# Engineering a nanobody against an Hsp90 ATPase activator homologue

The target is an Activator of Hsp90 ATPase homologue 1/2-like C-terminal domain-containing protein from Actinomycetes.

Target sequence: MIRTGKLSVALPPKEAFRLFTPLGEREWVDHWEPHFPDPVEDDSAPGTVFQTTGHGGTTTWVVVDREPGRRVRYARIAQGTAGTVEVVLDEAEGGSEVTVTYELTALTEDARPELAGFAEHYPEFLREWHDAIARIT

Starting nanobody, numbered sequentially: QVQLQESGGGLVQAGGSLRLSCTTSGFTGSFNILSWFRQAPGEEREFVGRIEVDDDTTRYADSVKGRFTISRDNAKNTFYLQMNSLKTEDTAVYYCAAFSYRYLETYWGQGTQVTVSS

Predicted structure:
């Protein structure tokens, strides 16, 4: 499954980039509590590992690649899915145009319909990102 | 804190009926897929059924089709598994689960025992 979509952010790319870093997502993602097994100075440096935990289990993240102020890509490994999440920021009138790509594979049969439903509702998923970020910018 | 809590499990005779409930709390927003699973001792967890919240589309495992029905009550943050024509092979711990597109996470209940005696 691969889905790409766009949202507007009312900050220029260099300022908006922190919103898509592990520690910066705490500003707008509910119940987002990244845990770093090793201490970090740069939470989005390539090779950084962190985990987020909810009642659904632990998701492991690895920063795969980064261009500061422009792009970050994560490997995302969860109980039922694995793949990548990429965020690309471009300058736009009024701030940034942010392109978000989820590429995920279902690891279990019970995850297949969940992933299919997520894929069908990807525009709504990104609208919720937009709205949550807009409340704090 | 997100919580899912099953209730309504117990002992029932074969051919009987039982209704399980799953009450959700502590979640800001809406769940998108509400599901029931079961696990018998020594077996892997098995899909029972699901309901998609936006259009109430349901899907059931072949082993329970025609006997089990999922429904929900939004006002009570609760969804149900109505189990009819129960068989001894339906004996298991039953788990509710809820999935959110927003967080791409499945939330699990603790399980409730259903025992079907012959």
């Amino acid at each position: 499954m691969i889905r790409t979509g766009k949202l507007s952010v009312a900050l220029p790319p260099k300022e908006a980039f922190r919103l898509f870093t592990p520690l910066g997502e705490r500003e707008w993602v509910d119940h987002w509590e990244p845990h770093f097994p090793d201490p970090v100075e740069d939470d989005s440096a390539p090779g950084t590992v962190f985990q987020t935990t909810g009642h659904g289990g632990t998701t492991t993240w690895v920063v795969v690649d980064r261009e500061p102020g422009r792009r970050v890509r994560y490997a995302r490994i969860a109980q039922g899915t694995a793949g990548t999440v990429e965020v690309v920021l471009d300058e736009a009138e009024g701030g940034s145009e942010v392109t978000v790509t989820y590429e995920l594979t279902a690891l279990t049969e019970d995850a297949r319909p969940e992933l299919a439903g997520f894929a069908e509702h990807y525009p709504e998923f990104l609208r919720e990102w937009h709205d949550a970020i807009a409340r704090i910018t | 804190q997100v919580q899912l809590q099953e209730s309504g499990g117990g002992l029932v005779q074969a051919g009987g009926s039982l209704r399980l409930s799953c009450t959700t709390s502590g979640f800001t927003g809406s769940f998108n897929i509400l599901s029931w699973f079961r696990q018998a001792p020594g077996e892997e967890r098995e899909f029972v059924g699901r309901i998609e919240v936006d259009d109430d589309t349901t899907r059931y495992a072949d082993s329970v089709k025609g006997r089990f029905t999922i429904s929900r009550d939004n006002a009570k943050n609760t969804f149900y598994l109505q189990m009819n024509s129960l068989k001894t092979e339906d004996t298991a711990v039953y788990y509710c689960a809820a999935f959110s597109y927003r967080y791409l996470e499945t939330y699990w209940g603790q399980g409730t025992q259903v025992t079907v005696s012959s």

All structures and effects on binding are computed, not measured.

1. The edit F99R replaces a CDR3 phenylalanine that rests against Glu114 in a target helix. Predicted affinity is far lower, and the starting design is kept. The model cannot place this variant reliably. Although arginine might seem a natural partner for glutamate, the flat ring probably provides packing that a flexible, charged chain cannot.

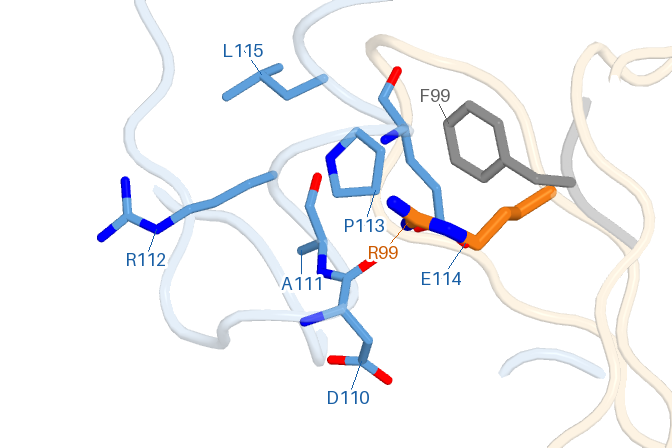
F99R laid onto the earlier design's pose near target Glu114, with the old side chain gray, the new one orange and target residues blue. The close-ups each come from a single predicted structure, whose polar contacts are dashed; the text counts only contacts that most of the models share.

2. Y101V shrinks a CDR3 tyrosine that lies along the target's helical Gly117, Phe118 and His121. The edit is predicted to be very damaging. Valine touches target Phe118 and Phe125 but leaves Gly117 and His121, and binder Leu104 loses its backbone hydrogen bond to target Arg76. A short side chain apparently covers too little of the helix.

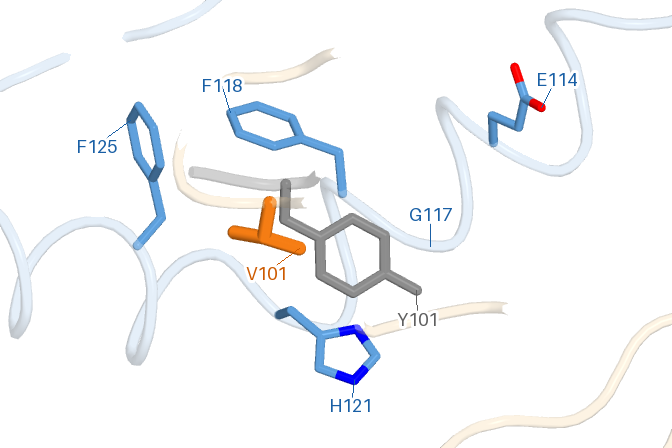
Y101V beside target Gly117, Phe118, His121 and Phe125.

3. In CDR3, Leu104 nestles among target Arg76, Tyr102 and Phe118, with a backbone hydrogen bond to Arg76. With L104D, the nanobody is much less likely to bind, by the model. No dependable complex emerges. Burying a carboxylate among aromatic rings probably costs more than the nearby arginine can repay.

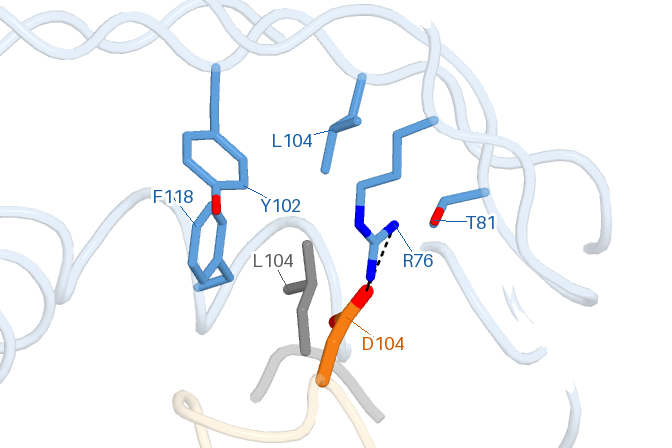
L104D among target Arg76, Tyr102 and Phe118.

4. L104I exchanges the same leucine, in its pocket between the target's strands and helix, for an isomer. This is expected to enhance affinity, and the variant becomes the best design so far. Isoleucine keeps the old contacts and also reaches the target's own Leu104, suggesting that its branching fits the pocket better. Elsewhere, binder Val2, Phe27 and Tyr103 gain contacts with target His55, while binder Gln1 leaves it and Arg102 loses its packing against target Glu128.

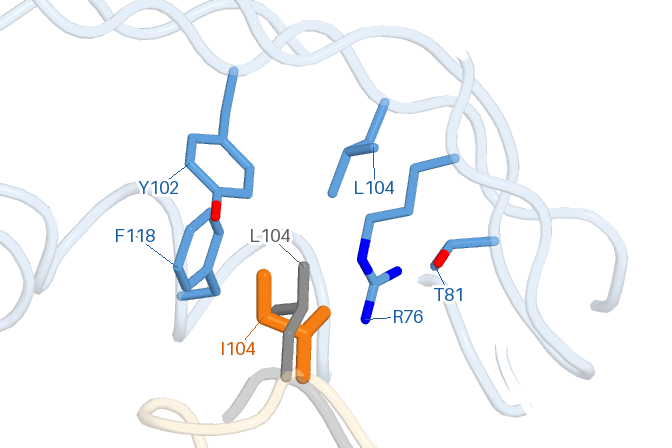
L104I among target Arg76, Tyr102, Leu104 and Phe118.

5. This variant combines R50L, at a CDR2 arginine touching target Pro113, with Y101R, at the tyrosine covering target Gly117, Phe118 and His121. Predicted affinity is much lower than for the best design so far. Binder Leu50 still meets Pro113, but Arg101 leaves Gly117, and binder Asp54 loses its hydrogen bond to His121. A poorer fit along the helix may be responsible, though the effects of the edits cannot be separated.

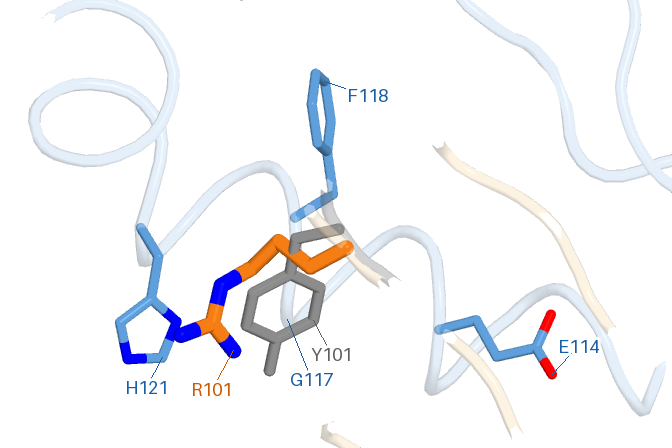
Y101R beside target Gly117, Phe118 and His121.

6. F27N changes a CDR1 ring that touches target His55, while I104W enlarges the isoleucine in the pocket. Together they are predicted to be severely damaging. The model finds no convincing binding arrangement. Tryptophan may overfill the pocket, but the loss of the CDR1 ring could also contribute.

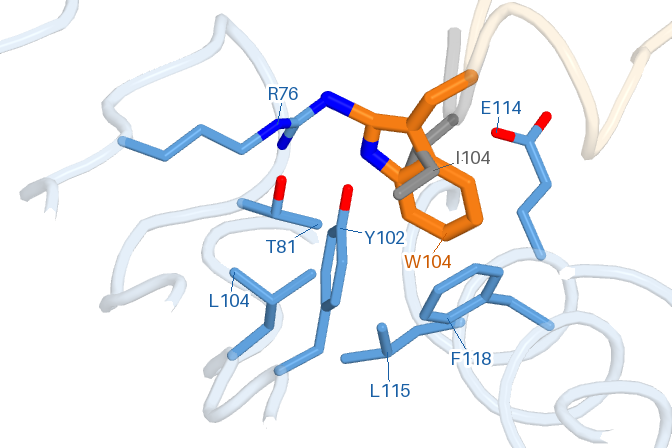
I104W among target Arg76, Tyr102, Leu104 and Phe118.

7. S30V alters a CDR1 serine with no lasting target contact, and Y103W alters a CDR3 tyrosine that touches target His55 and hydrogen-bonds through its backbone to Arg76. The pair is predicted to be advantageous, and both edits are carried forward. Trp103 keeps those interactions and spreads onto target Val29 and Asp30, while binder Val30 forms no stable contact. The broader ring is the likelier cause, although neither edit is made alone.

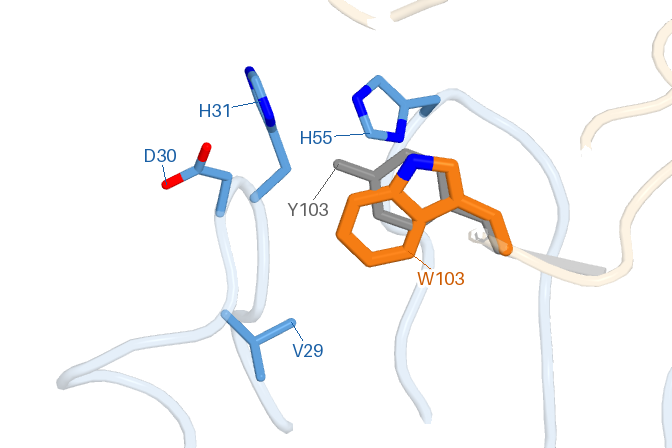
Y103W beside target Val29, Asp30 and His55.

8. R50T shortens the CDR2 arginine that lies against target Pro113. It is expected to reduce affinity sharply. Threonine makes no persistent contact, and binder Ile33 parts from target Glu114. New hydrogen bonds from binder Tyr101 and Trp103 to target His121 and His55, respectively, do not compensate. Reach may be part of what arginine supplies.

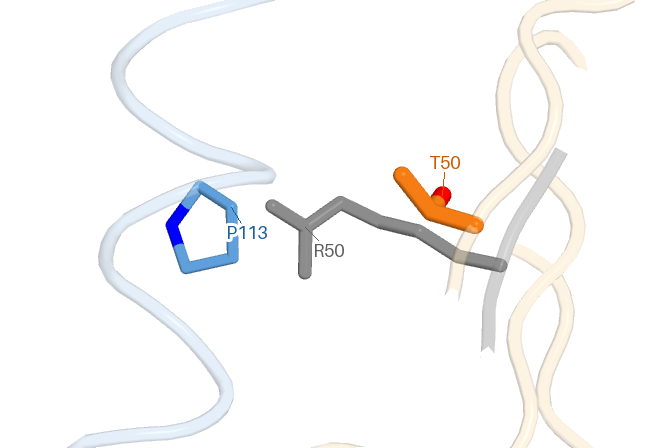
R50T near target Pro113.

9. R50W puts a large aromatic group in place of the same arginine beside target Pro113. By the model, this variant is far less likely to bind. Tryptophan still touches the proline, and the same new hydrogen bonds appear as with threonine, so the contacts do not explain the result. Bulk alone seems unable to replace arginine's charge or flexibility.

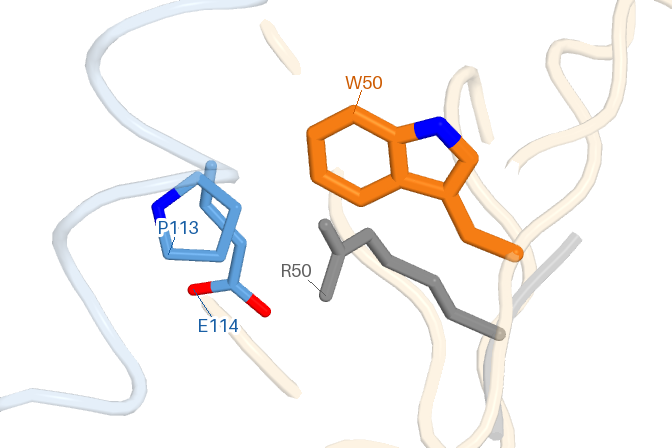
R50W near target Pro113 and Glu114.

10. F27S and W103H shrink binder residues that both touch target His55, the tryptophan also covering Val29 and Asp30. Predicted affinity is far lower. Ser27 has no consistent contact, His103 keeps only the backbone bond to target Arg76, and binder Val2 loses its backbone bond to His55. The edits probably strip too much aromatic surface from around this target loop, though their shares are unknown.

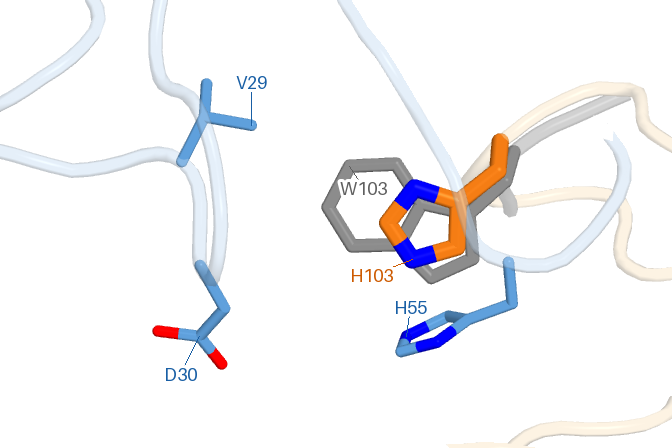
W103H beside target Val29, Asp30 and His55.

11. I104W, now alone, replaces an isoleucine that contacts target Arg76, Tyr102, Leu104, Phe118 and Phe125 in the best design so far. The edit is predicted to be highly damaging. The nanobody has no well-defined placement even with its Phe27 intact, supporting the inference that the pocket is too small for tryptophan.

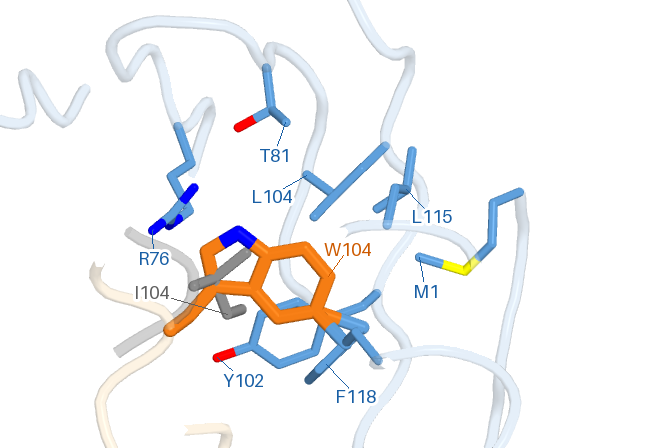
I104W surrounded by target Arg76, Thr81, Tyr102, Leu104 and Phe118.

12. W103V puts a small, branched side chain where tryptophan spans target Val29, Asp30 and His55. A large reduction in affinity is expected. The model settles on no reliable complex. Hydrophobic character alone seems insufficient here, in keeping with a need for a broad ring.

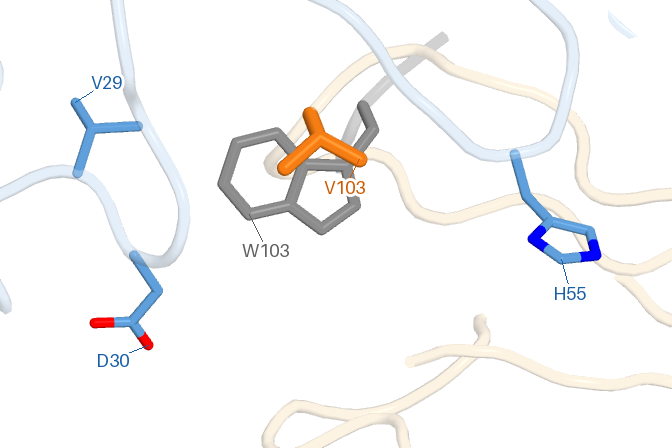
W103V near target Val29, Asp30 and His55.

13. Y101F removes only the hydroxyl from the tyrosine against target Gly117, Phe118 and His121. The model rates binding as much less likely. Phenylalanine keeps the same neighbors, so its own contacts offer no explanation. Elsewhere, binder Ile33 leaves target Glu114, and binder Glu52 approaches the like-charged target Glu120. The hydroxyl may help set how the nanobody sits on the helix.

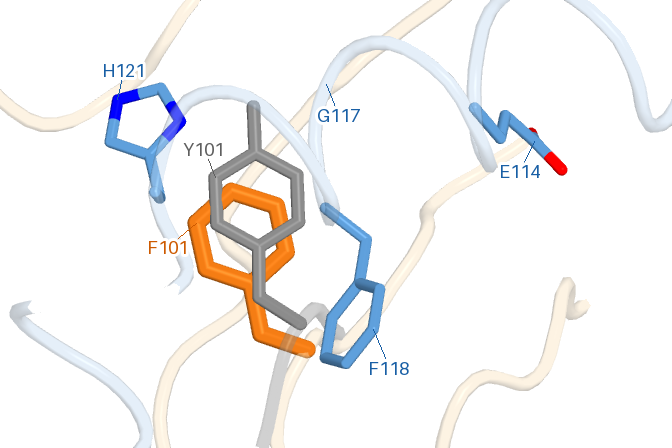
Y101F beside target Glu114, Gly117, Phe118 and His121.

14. In CDR3, Arg102 now lies against target Glu128 and forms a salt bridge with it. R102L is expected to reduce affinity greatly. No trustworthy pose results. Leucine cannot pair with a carboxylate, so loss of the charge interaction is a plausible cause.

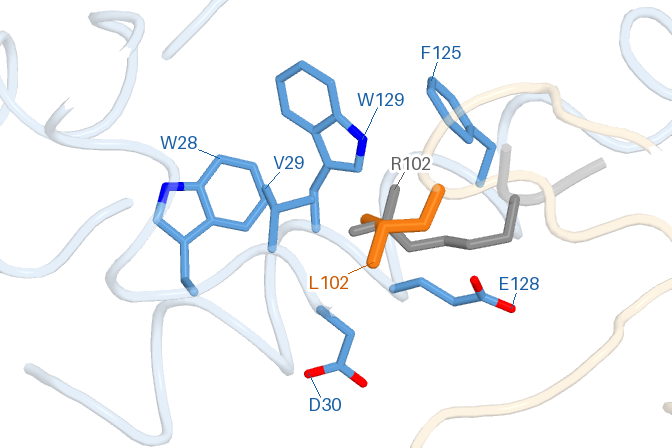
R102L near target Phe125, Glu128 and Trp129.

15. I104D places an acid where isoleucine meets target Arg76, Tyr102, Leu104, Phe118 and Phe125. Predicted affinity is much lower. As with L104D, the model cannot seat the nanobody with any certainty, probably because aspartate must give up water to enter a largely nonpolar pocket.

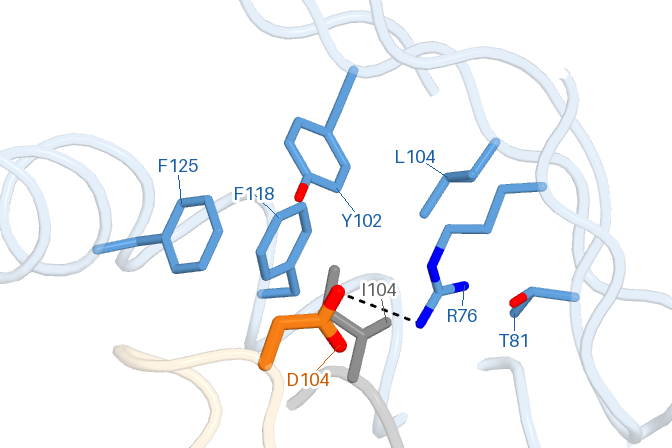
I104D among target Arg76, Tyr102, Leu104, Phe118 and Phe125.

16. Y101T trades the tyrosine along target Gly117, Phe118 and His121 for a small residue that also bears a hydroxyl. This is predicted to be strongly damaging. The binding geometry becomes uncertain. Together with the other edits here, it suggests that the site favors the ring and its hydroxyl in combination.

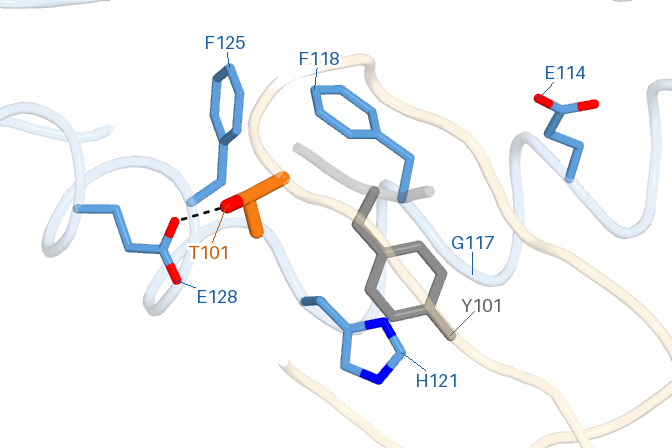
Y101T near target Gly117, Phe118, His121 and Phe125.

17. T106R lengthens a CDR3 threonine that touches and hydrogen-bonds to target Glu114. Predicted affinity is higher, and the edit is kept. Arginine forms salt bridges with target Asp110 and Glu114 and a hydrogen bond to the Asp110 backbone. Its long, positive side chain appears to suit this acidic patch well enough to outweigh losses elsewhere: binder Arg45 gives up its salt bridge to Asp110, and binder Glu105 its hydrogen bond to the backbone of target Gly57.

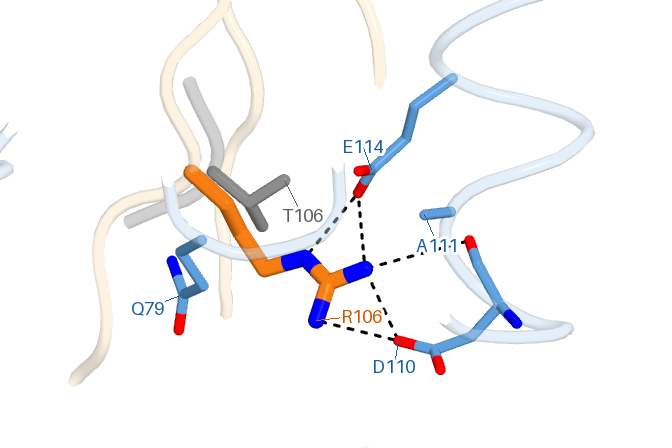
T106R beside target Gln79, Asp110, Ala111 and Glu114.

The best design overall carries S30V, Y103W, L104I and T106R. Its interface is modelled with confidence, and its predicted affinity is far higher than that of the starting nanobody.

Final sequence: QVQLQESGGGLVQAGGSLRLSCTTSGFTGVFNILSWFRQAPGEEREFVGRIEVDDDTTRYADSVKGRFTISRDNAKNTFYLQMNSLKTEDTAVYYCAAFSYRWIERYWGQGTQVTVSS

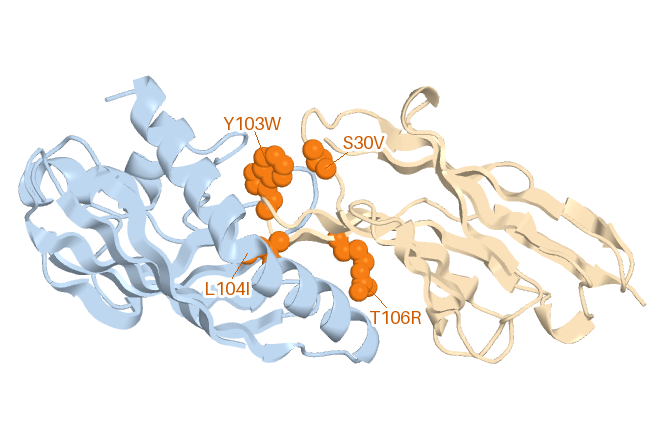
The final complex, with the target pale blue, the binder pale orange and side chains that differ from the start as orange spheres.

Against this target, the predictions favor an interface carried mainly by CDR3. Binder position 104 needs a medium-sized aliphatic side chain, preferably isoleucine, for the pocket around target Tyr102, Leu104 and Phe118. Position 103 suits a broad aromatic ring beside target Asp30 and His55, while binder Phe99 and Tyr101 cover the helix from Glu114 to His121. Arginine is favored at 102, facing target Glu128, at 106, facing Asp110 and Glu114, and, for less clear reasons, at 50 beside Pro113.

The predictions argue against aspartate or tryptophan at 104, small side chains at 101 or 103, and even removal of the Tyr101 hydroxyl. A nearby target acid is not enough to justify a positive charge: beside Glu114, arginine is predicted to help in place of binder Thr106 but to harm in place of the Phe99 ring.